Sequence changes in a minibinder against a DUF6314 protein

The target is a DUF6314 domain-containing protein from Cryptosporangium, and the sequence used here may represent one domain of it.

Target sequence: MNPYDLVGEWELARRVVDQATGVHGRVSGDLRVSAETEGLVFAESGVLLWEGHRLPVSRVSRLRSVDGEWWMLFEDGRPFHPWRPGVPVVHPCGADTYDGLVDVDQDGRRMRTLWDVHGPAKSQRLITRFTRRGGFRQIG

The site lies mostly on the target's β-strands, with loops around its margins. It includes hydrophobic and aromatic side chains such as V16, L48, W50, L55, V57, F74 and Y98. Among them sit the basic residues R14, R59, R78 and K122, the acidic residues D18, E51, E75 and D76, and polar residues such as H53, S58, H91 and Q124.

The binder is a helical miniprotein of 81 residues with this starting sequence: KMYNKEEKKEVVKRVLGIVDEDKKKKTGLTDEDFKNIREFSKPFLDLILQMGGYHVPLEDLLELARQDIERAKERRRREKQ

Every structure and every effect on binding described here is computed rather than measured, and is best read as a plausible estimate. Each step applies one or two mutations to the incumbent, the best design so far, and compares the result with it. Mutations always refer to the binder. The starting design has no reliably predicted position on the target, so no contacts can be assigned to it.

Step 1. Y54N, in the loop between the binder's second and third helices, is predicted to bind worse. A large aromatic ring gives way to a short polar amide, which offers much less surface for packing. Neither version can be placed on the target with confidence, so the loss cannot be traced to a particular contact. The starting design remains the incumbent.

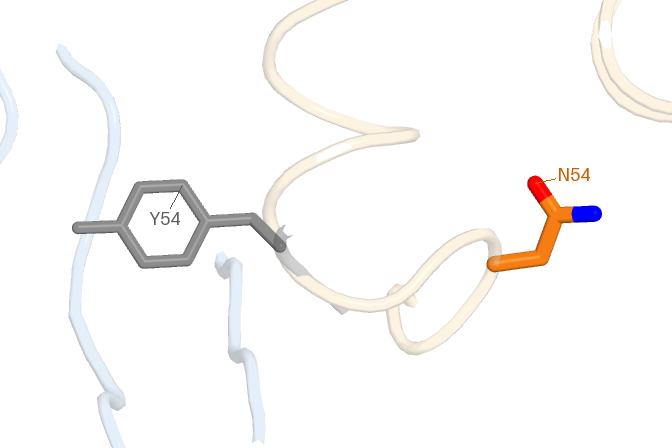
Y54N is shown with the old binder overlaid on the new pose, the old side chain gray and the new one orange; target residues, blue in close-ups, are too distant to be drawn here. These views use one predicted model apiece and draw its polar contacts as dashes; some don't hold up in repeat predictions, and the text doesn't count them.

Step 2. Y54D/L64A gives a predicted loss. The pair puts a negative charge in place of the loop's aromatic ring and trims a leucine on helix 3 to a methyl group. Both changes remove nonpolar surface, but the binding geometry is uncertain and their effects cannot be separated. Neither is carried forward.

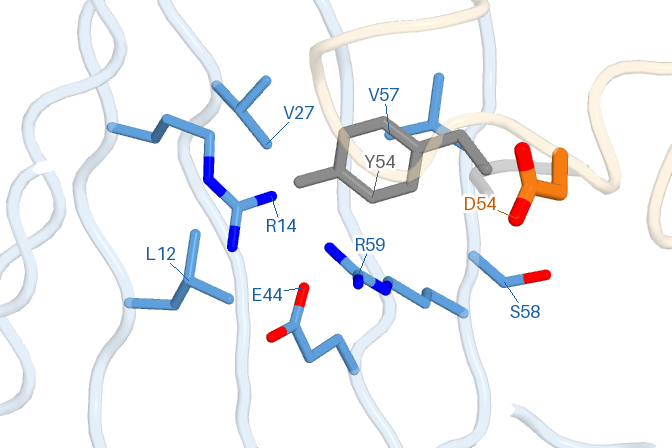
Y54D is shown with target residues including R14, V27, E44, V57 and R59.

Step 3. F44L/Y54Q leaves predicted binding about the same. Leucine keeps position 44 on helix 2 hydrophobic, while glutamine gives position 54 a neutral amide with a longer reach than asparagine. Both may be tolerated, or one may offset the other, and there are no dependable contacts to decide the matter. The incumbent stays.

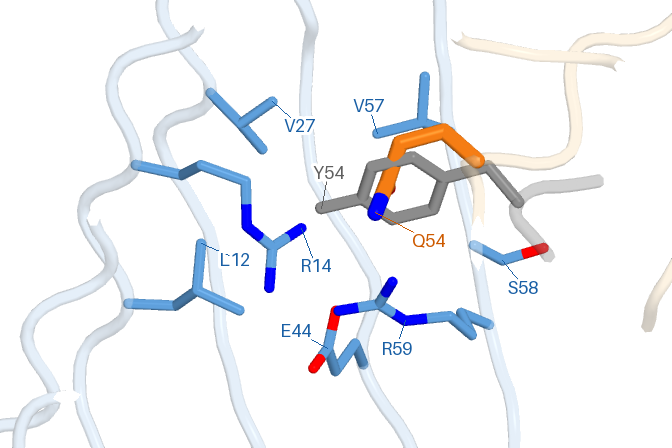
The view of Y54Q includes target residues L12, R14, V27, V57 and S58.

Step 4. D60V/D68G is computed to be unfavorable. Helix 3 loses two negative charges and receives a β-branched valine and a flexible glycine, neither of which is a good helix former. A less stable helix or the loss of useful polar groups could be responsible, although the complex is too uncertain to test either idea. The two aspartates are retained.

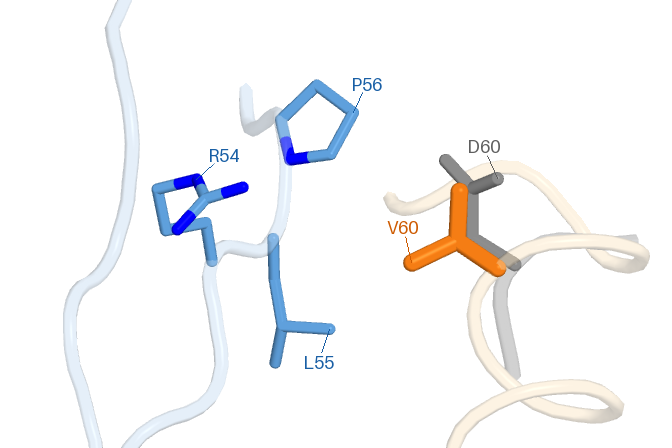
D60V appears with target residues R54, L55 and P56.

Step 5. With K1L/Y54R, the design is predicted to bind worse. The binder's first residue trades a charged side chain for a hydrophobic one, and position 54 gains a long, positive side chain. No trustworthy placement emerges to explain the result, and the pair is dropped. Asparagine, aspartate, glutamine and arginine have now each replaced Y54 without a predicted gain, though only asparagine has done so alone.

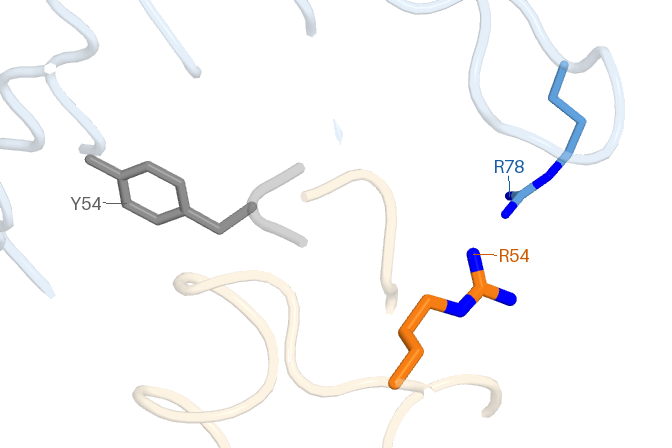
Y54R is drawn with target R78, with the old binder superimposed on the new pose.

Step 6. L47K, on helix 2, brings a predicted loss. As this is a single mutation, the preference for leucine over lysine belongs to this position. Lysine has a hydrocarbon stem, but its charged tip is costly to remove from water, so the result would fit a position that needs nonpolar packing. That remains an inference, since neither design has a well-defined binding mode. L47 stays.

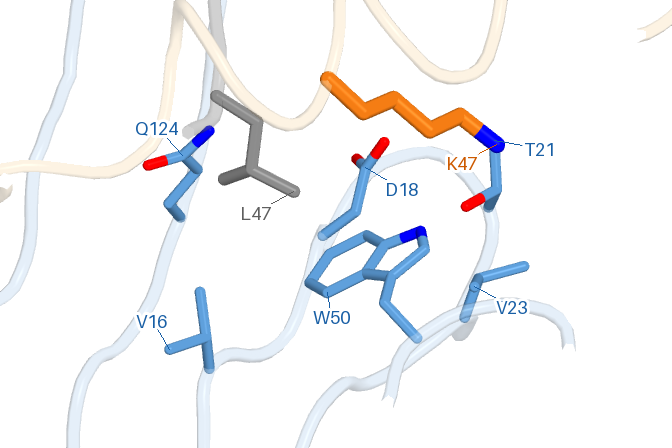
L47K is shown among target residues V16, D18, T21, V23, W50 and Q124.

Step 7. M2V is computed to be roughly neutral. A flexible methionine in the binder's N-terminal loop becomes a shorter, branched residue that is still hydrophobic. The binder's position remains unresolved, so the result says little about what this residue would need in a formed interface. The incumbent keeps its methionine.

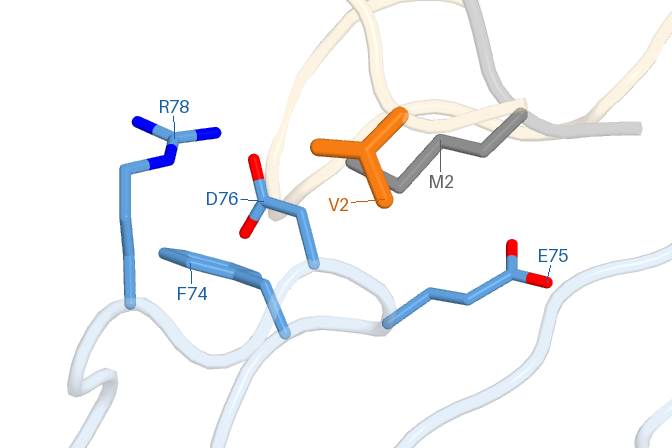
M2V appears alongside target residues F74, E75, D76 and R78.

Step 8. F44Y/Y54Q is predicted to bind worse and is set aside. Step 3 offers a useful comparison, because it has the same glutamine with leucine at position 44 and comes out level with the incumbent. In that background, leucine appears to suit the position better than tyrosine, perhaps because the polar hydroxyl is poorly accommodated. No reliable contacts are available to confirm this.

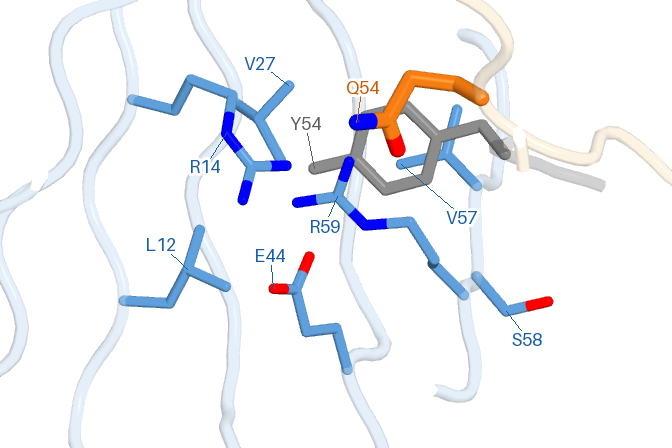
Y54Q is pictured with target residues including R14, V27, V57, S58 and R59.

Step 9. F44W/G52Q makes little difference to predicted binding. The aromatic side chain on helix 2 grows larger, and a glycine in the following loop acquires a side chain and loses some backbone freedom. The complex is still poorly defined, so this is weak evidence that either change is harmless. The starting design continues as the incumbent.

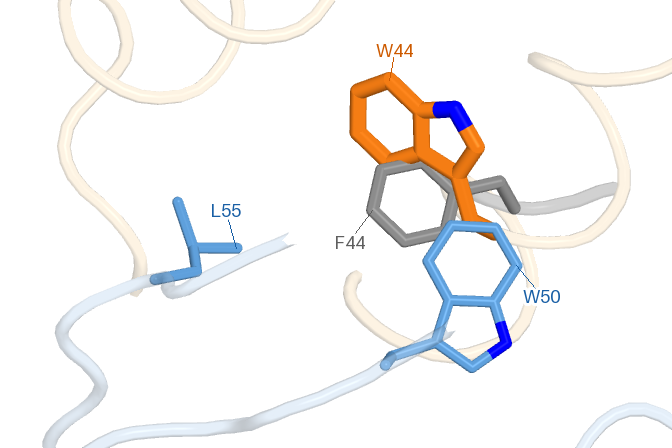
F44W is shown with target residues W50 and L55.

Step 10. P43R/H55Y produces a large predicted gain, and the binder now takes up a well-defined position on the target. On helix 2, the new R43 forms a salt bridge with target D18 and rests against target T21. In the loop, binder Y55 makes a hydrogen bond from its backbone to the backbone of target S58. Replacing proline may also regularize the helix, since proline lacks the amide hydrogen needed for helical hydrogen bonding. The bond at position 55 does not involve the tyrosine ring, so the role of that side chain is unclear. Neither mutation can be credited alone, and both enter the new incumbent.

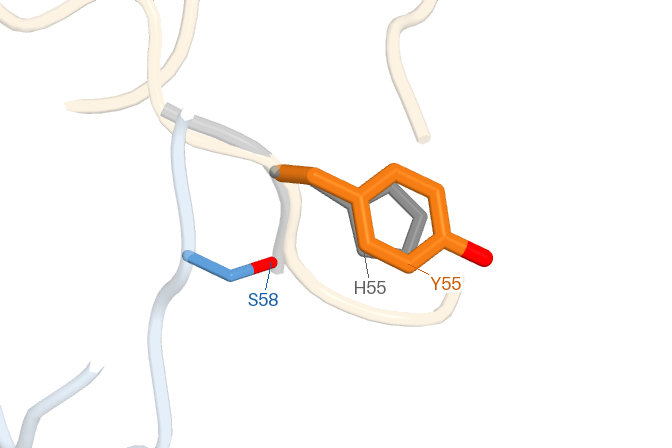
H55Y is drawn with target S58.

Step 11. With G52Q/G53Y, the modelled interface deteriorates. In the incumbent, binder G52 hydrogen-bonds through its backbone to target R59, while G53 only grazes target S58 and R59. In the variant, Q52 bonds to target R78 instead, and Y53 lies against target R14, R59 and L126, with a backbone hydrogen bond to R59. Nearby, binder M51 gains a backbone hydrogen bond to target Y98 and loses touch with target V117. The added contacts do not explain a loss. One possibility is that this loop relies on backbone angles that glycine adopts more easily than other residues. Both glycines are kept.

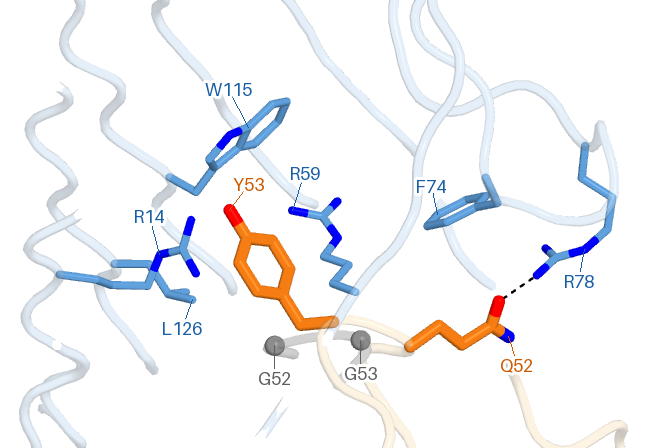
G52Q/G53Y is shown with target residues R14, R59, F74, R78, W115 and L126.

Step 12. M2K/Y55W is computed to be unfavorable. Binder M2 sits against target F74, E75 and D76, whereas lysine keeps only the F74 contact and brings its positive charge close to target R78. Tryptophan at position 55 preserves the backbone bond to target S58. Elsewhere, binder Q50 gains a hydrogen bond to target K122, but binder D46 loses its salt bridge to that lysine, and M51 parts from target V117. Charge repulsion and reduced packing at position 2 are plausible causes, although the bulkier tryptophan may contribute. The incumbent is unchanged.

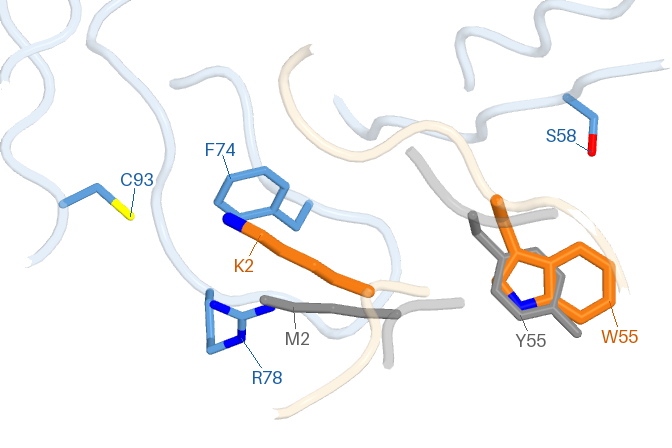
M2K/Y55W appears with target S58, F74, R78 and C93, with the old binder overlaid on the new pose.

Step 13. V56E causes a large predicted loss. In the incumbent, this loop valine nestles against target L55 and V57, two hydrophobic strand residues. With glutamate in its place, the binder can no longer be positioned reliably at all. The likely reason is that a carboxylate on this patch would have to shed water with no charged partner to compensate. Valine is retained.

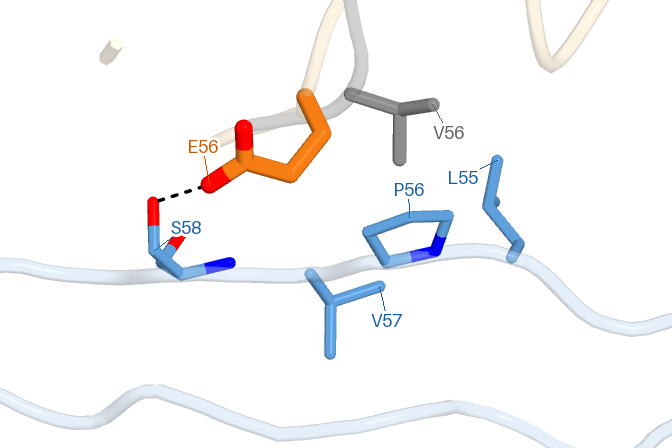
V56E is shown with target residues L55, P56, V57 and S58.

Step 14. With M51D, the modelled interface improves greatly. The methionine, in the loop after helix 2, contacts target V117, Q124 and L126. Aspartate has a different set of neighbours, fitting against target F74, C93 and Y98. It forms a salt bridge with target R78, a hydrogen bond to H91 and a backbone hydrogen bond to Y98. Binder Q50 also gains hydrogen bonds to target K122 and Q124. These additions apparently outweigh the costs: binder I48 loses its packing with target L48, binder Y54 loses its packing with target R59, and binder K8 approaches the like-charged target R78. In contrast to the glutamate of step 13, this carboxylate finds complementary partners, which probably explains its benefit. M51D joins the incumbent.

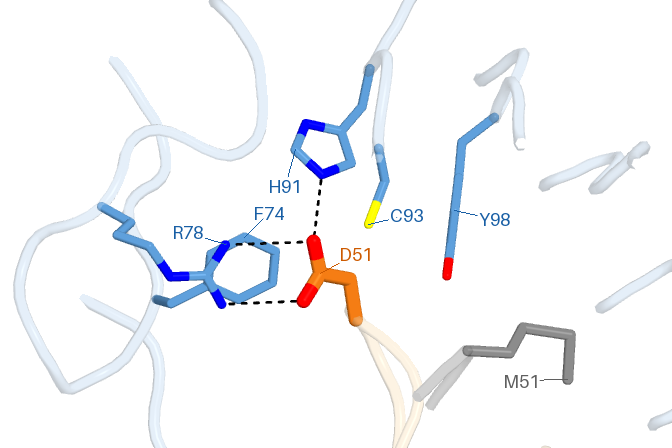
M51D is drawn with target F74, R78, H91, C93 and Y98, with the old binder superimposed on the new pose.

Step 15. V56D is predicted to bind far worse. Aspartate still touches target L55 but lacks the valine's contact with target V57, and binder Y54 no longer leans on target R14. New packing of binder M2 with target F74, and of binder I48 with target L55, does not make up the difference. Two acidic side chains of different lengths have now given large predicted losses here, which suggests that the problem is negative charge against a hydrophobic surface. V56 stays.

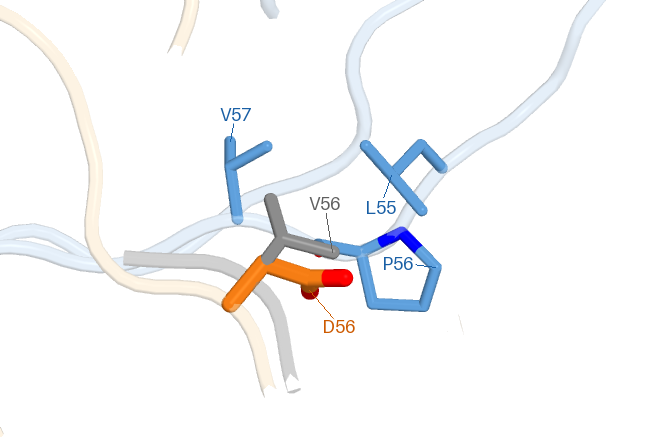
V56D appears with target residues L55, P56 and V57.

Step 16. F40K/L64A yields a predicted gain. On helix 2, F40 contacts target W50, E51 and H53, while lysine contacts only E51. On helix 3, L64 touches target H53 and L55, while alanine keeps only H53. Binder D60 now meets target P56, and binder Q67 takes over from R71 in hydrogen bonding to target H53. Binder K8 is no longer close to target R78, and V56 loses its contact with target V57, so that contact alone is unlikely to explain step 15. Lysine may suit the acidic E51, and less bulk around H53 may let the helices settle differently. L64A is also part of the predicted loss in step 2, with another partner and background, and neither mutation is tested alone. Both are carried forward.

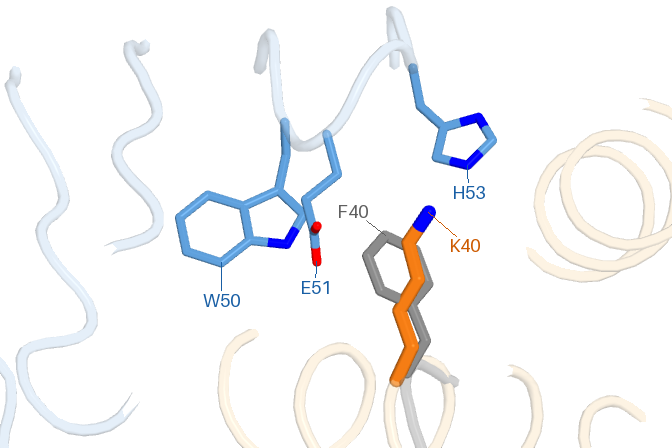
F40K is shown with target residues W50, E51 and H53.

The best design overall carries F40K/P43R/M51D/H55Y/L64A. It has a confidently modelled interface and is predicted to bind far better than the starting design.

Final sequence: KMYNKEEKKEVVKRVLGIVDEDKKKKTGLTDEDFKNIREKSKRFLDLILQDGGYYVPLEDLLEAARQDIERAKERRRREKQ

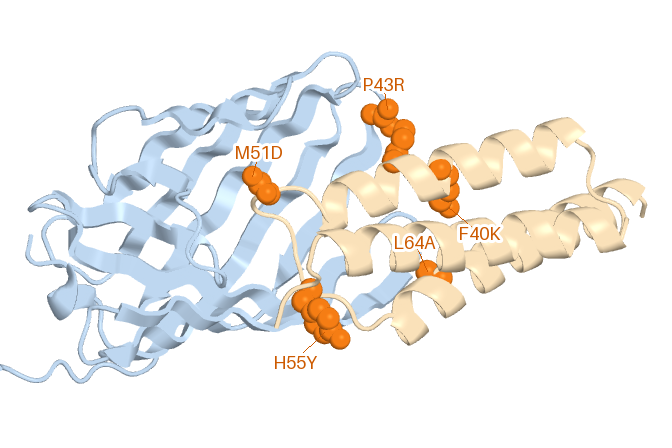
The whole final complex is shown with the target in pale blue, the binder in pale orange and the side chains that differ from the start as orange spheres.

Against this target, the predictions favor charged side chains placed where they have partners. The clearest case is aspartate at binder position 51, which engages target R78 and H91. Binder R43 pairs with target D18, D46 pairs with target K122, and Q50 hydrogen-bonds to target K122 and Q124. Arginine at 43 is supported only together with tyrosine at 55, as is lysine at 40 with alanine at 64. Near that alanine, the binder's polar Q67 and D68 bond to target H53, and R71 bonds to the backbone of target G52.

The predictions also favor nonpolar cover for the target's hydrophobic strand residues. In the final model, binder F44 lies against target L48, W50 and L55, binder L47 against target V16 and W50, and binder V56 against target L55. Binder Y54 meets target R14, V27 and V57 and hydrogen-bonds to R14. In hindsight, these contacts offer reasons for the predicted losses with L47K and Y54N. The loop contributes its backbone as well, with binder G52 and G53 bonding to target R59, and Y55 to target S58.

The changes to avoid, according to the predictions, are lysine at binder position 47, a short polar residue at 54, bulky replacements for both loop glycines together and, most strongly, an acidic side chain at 56.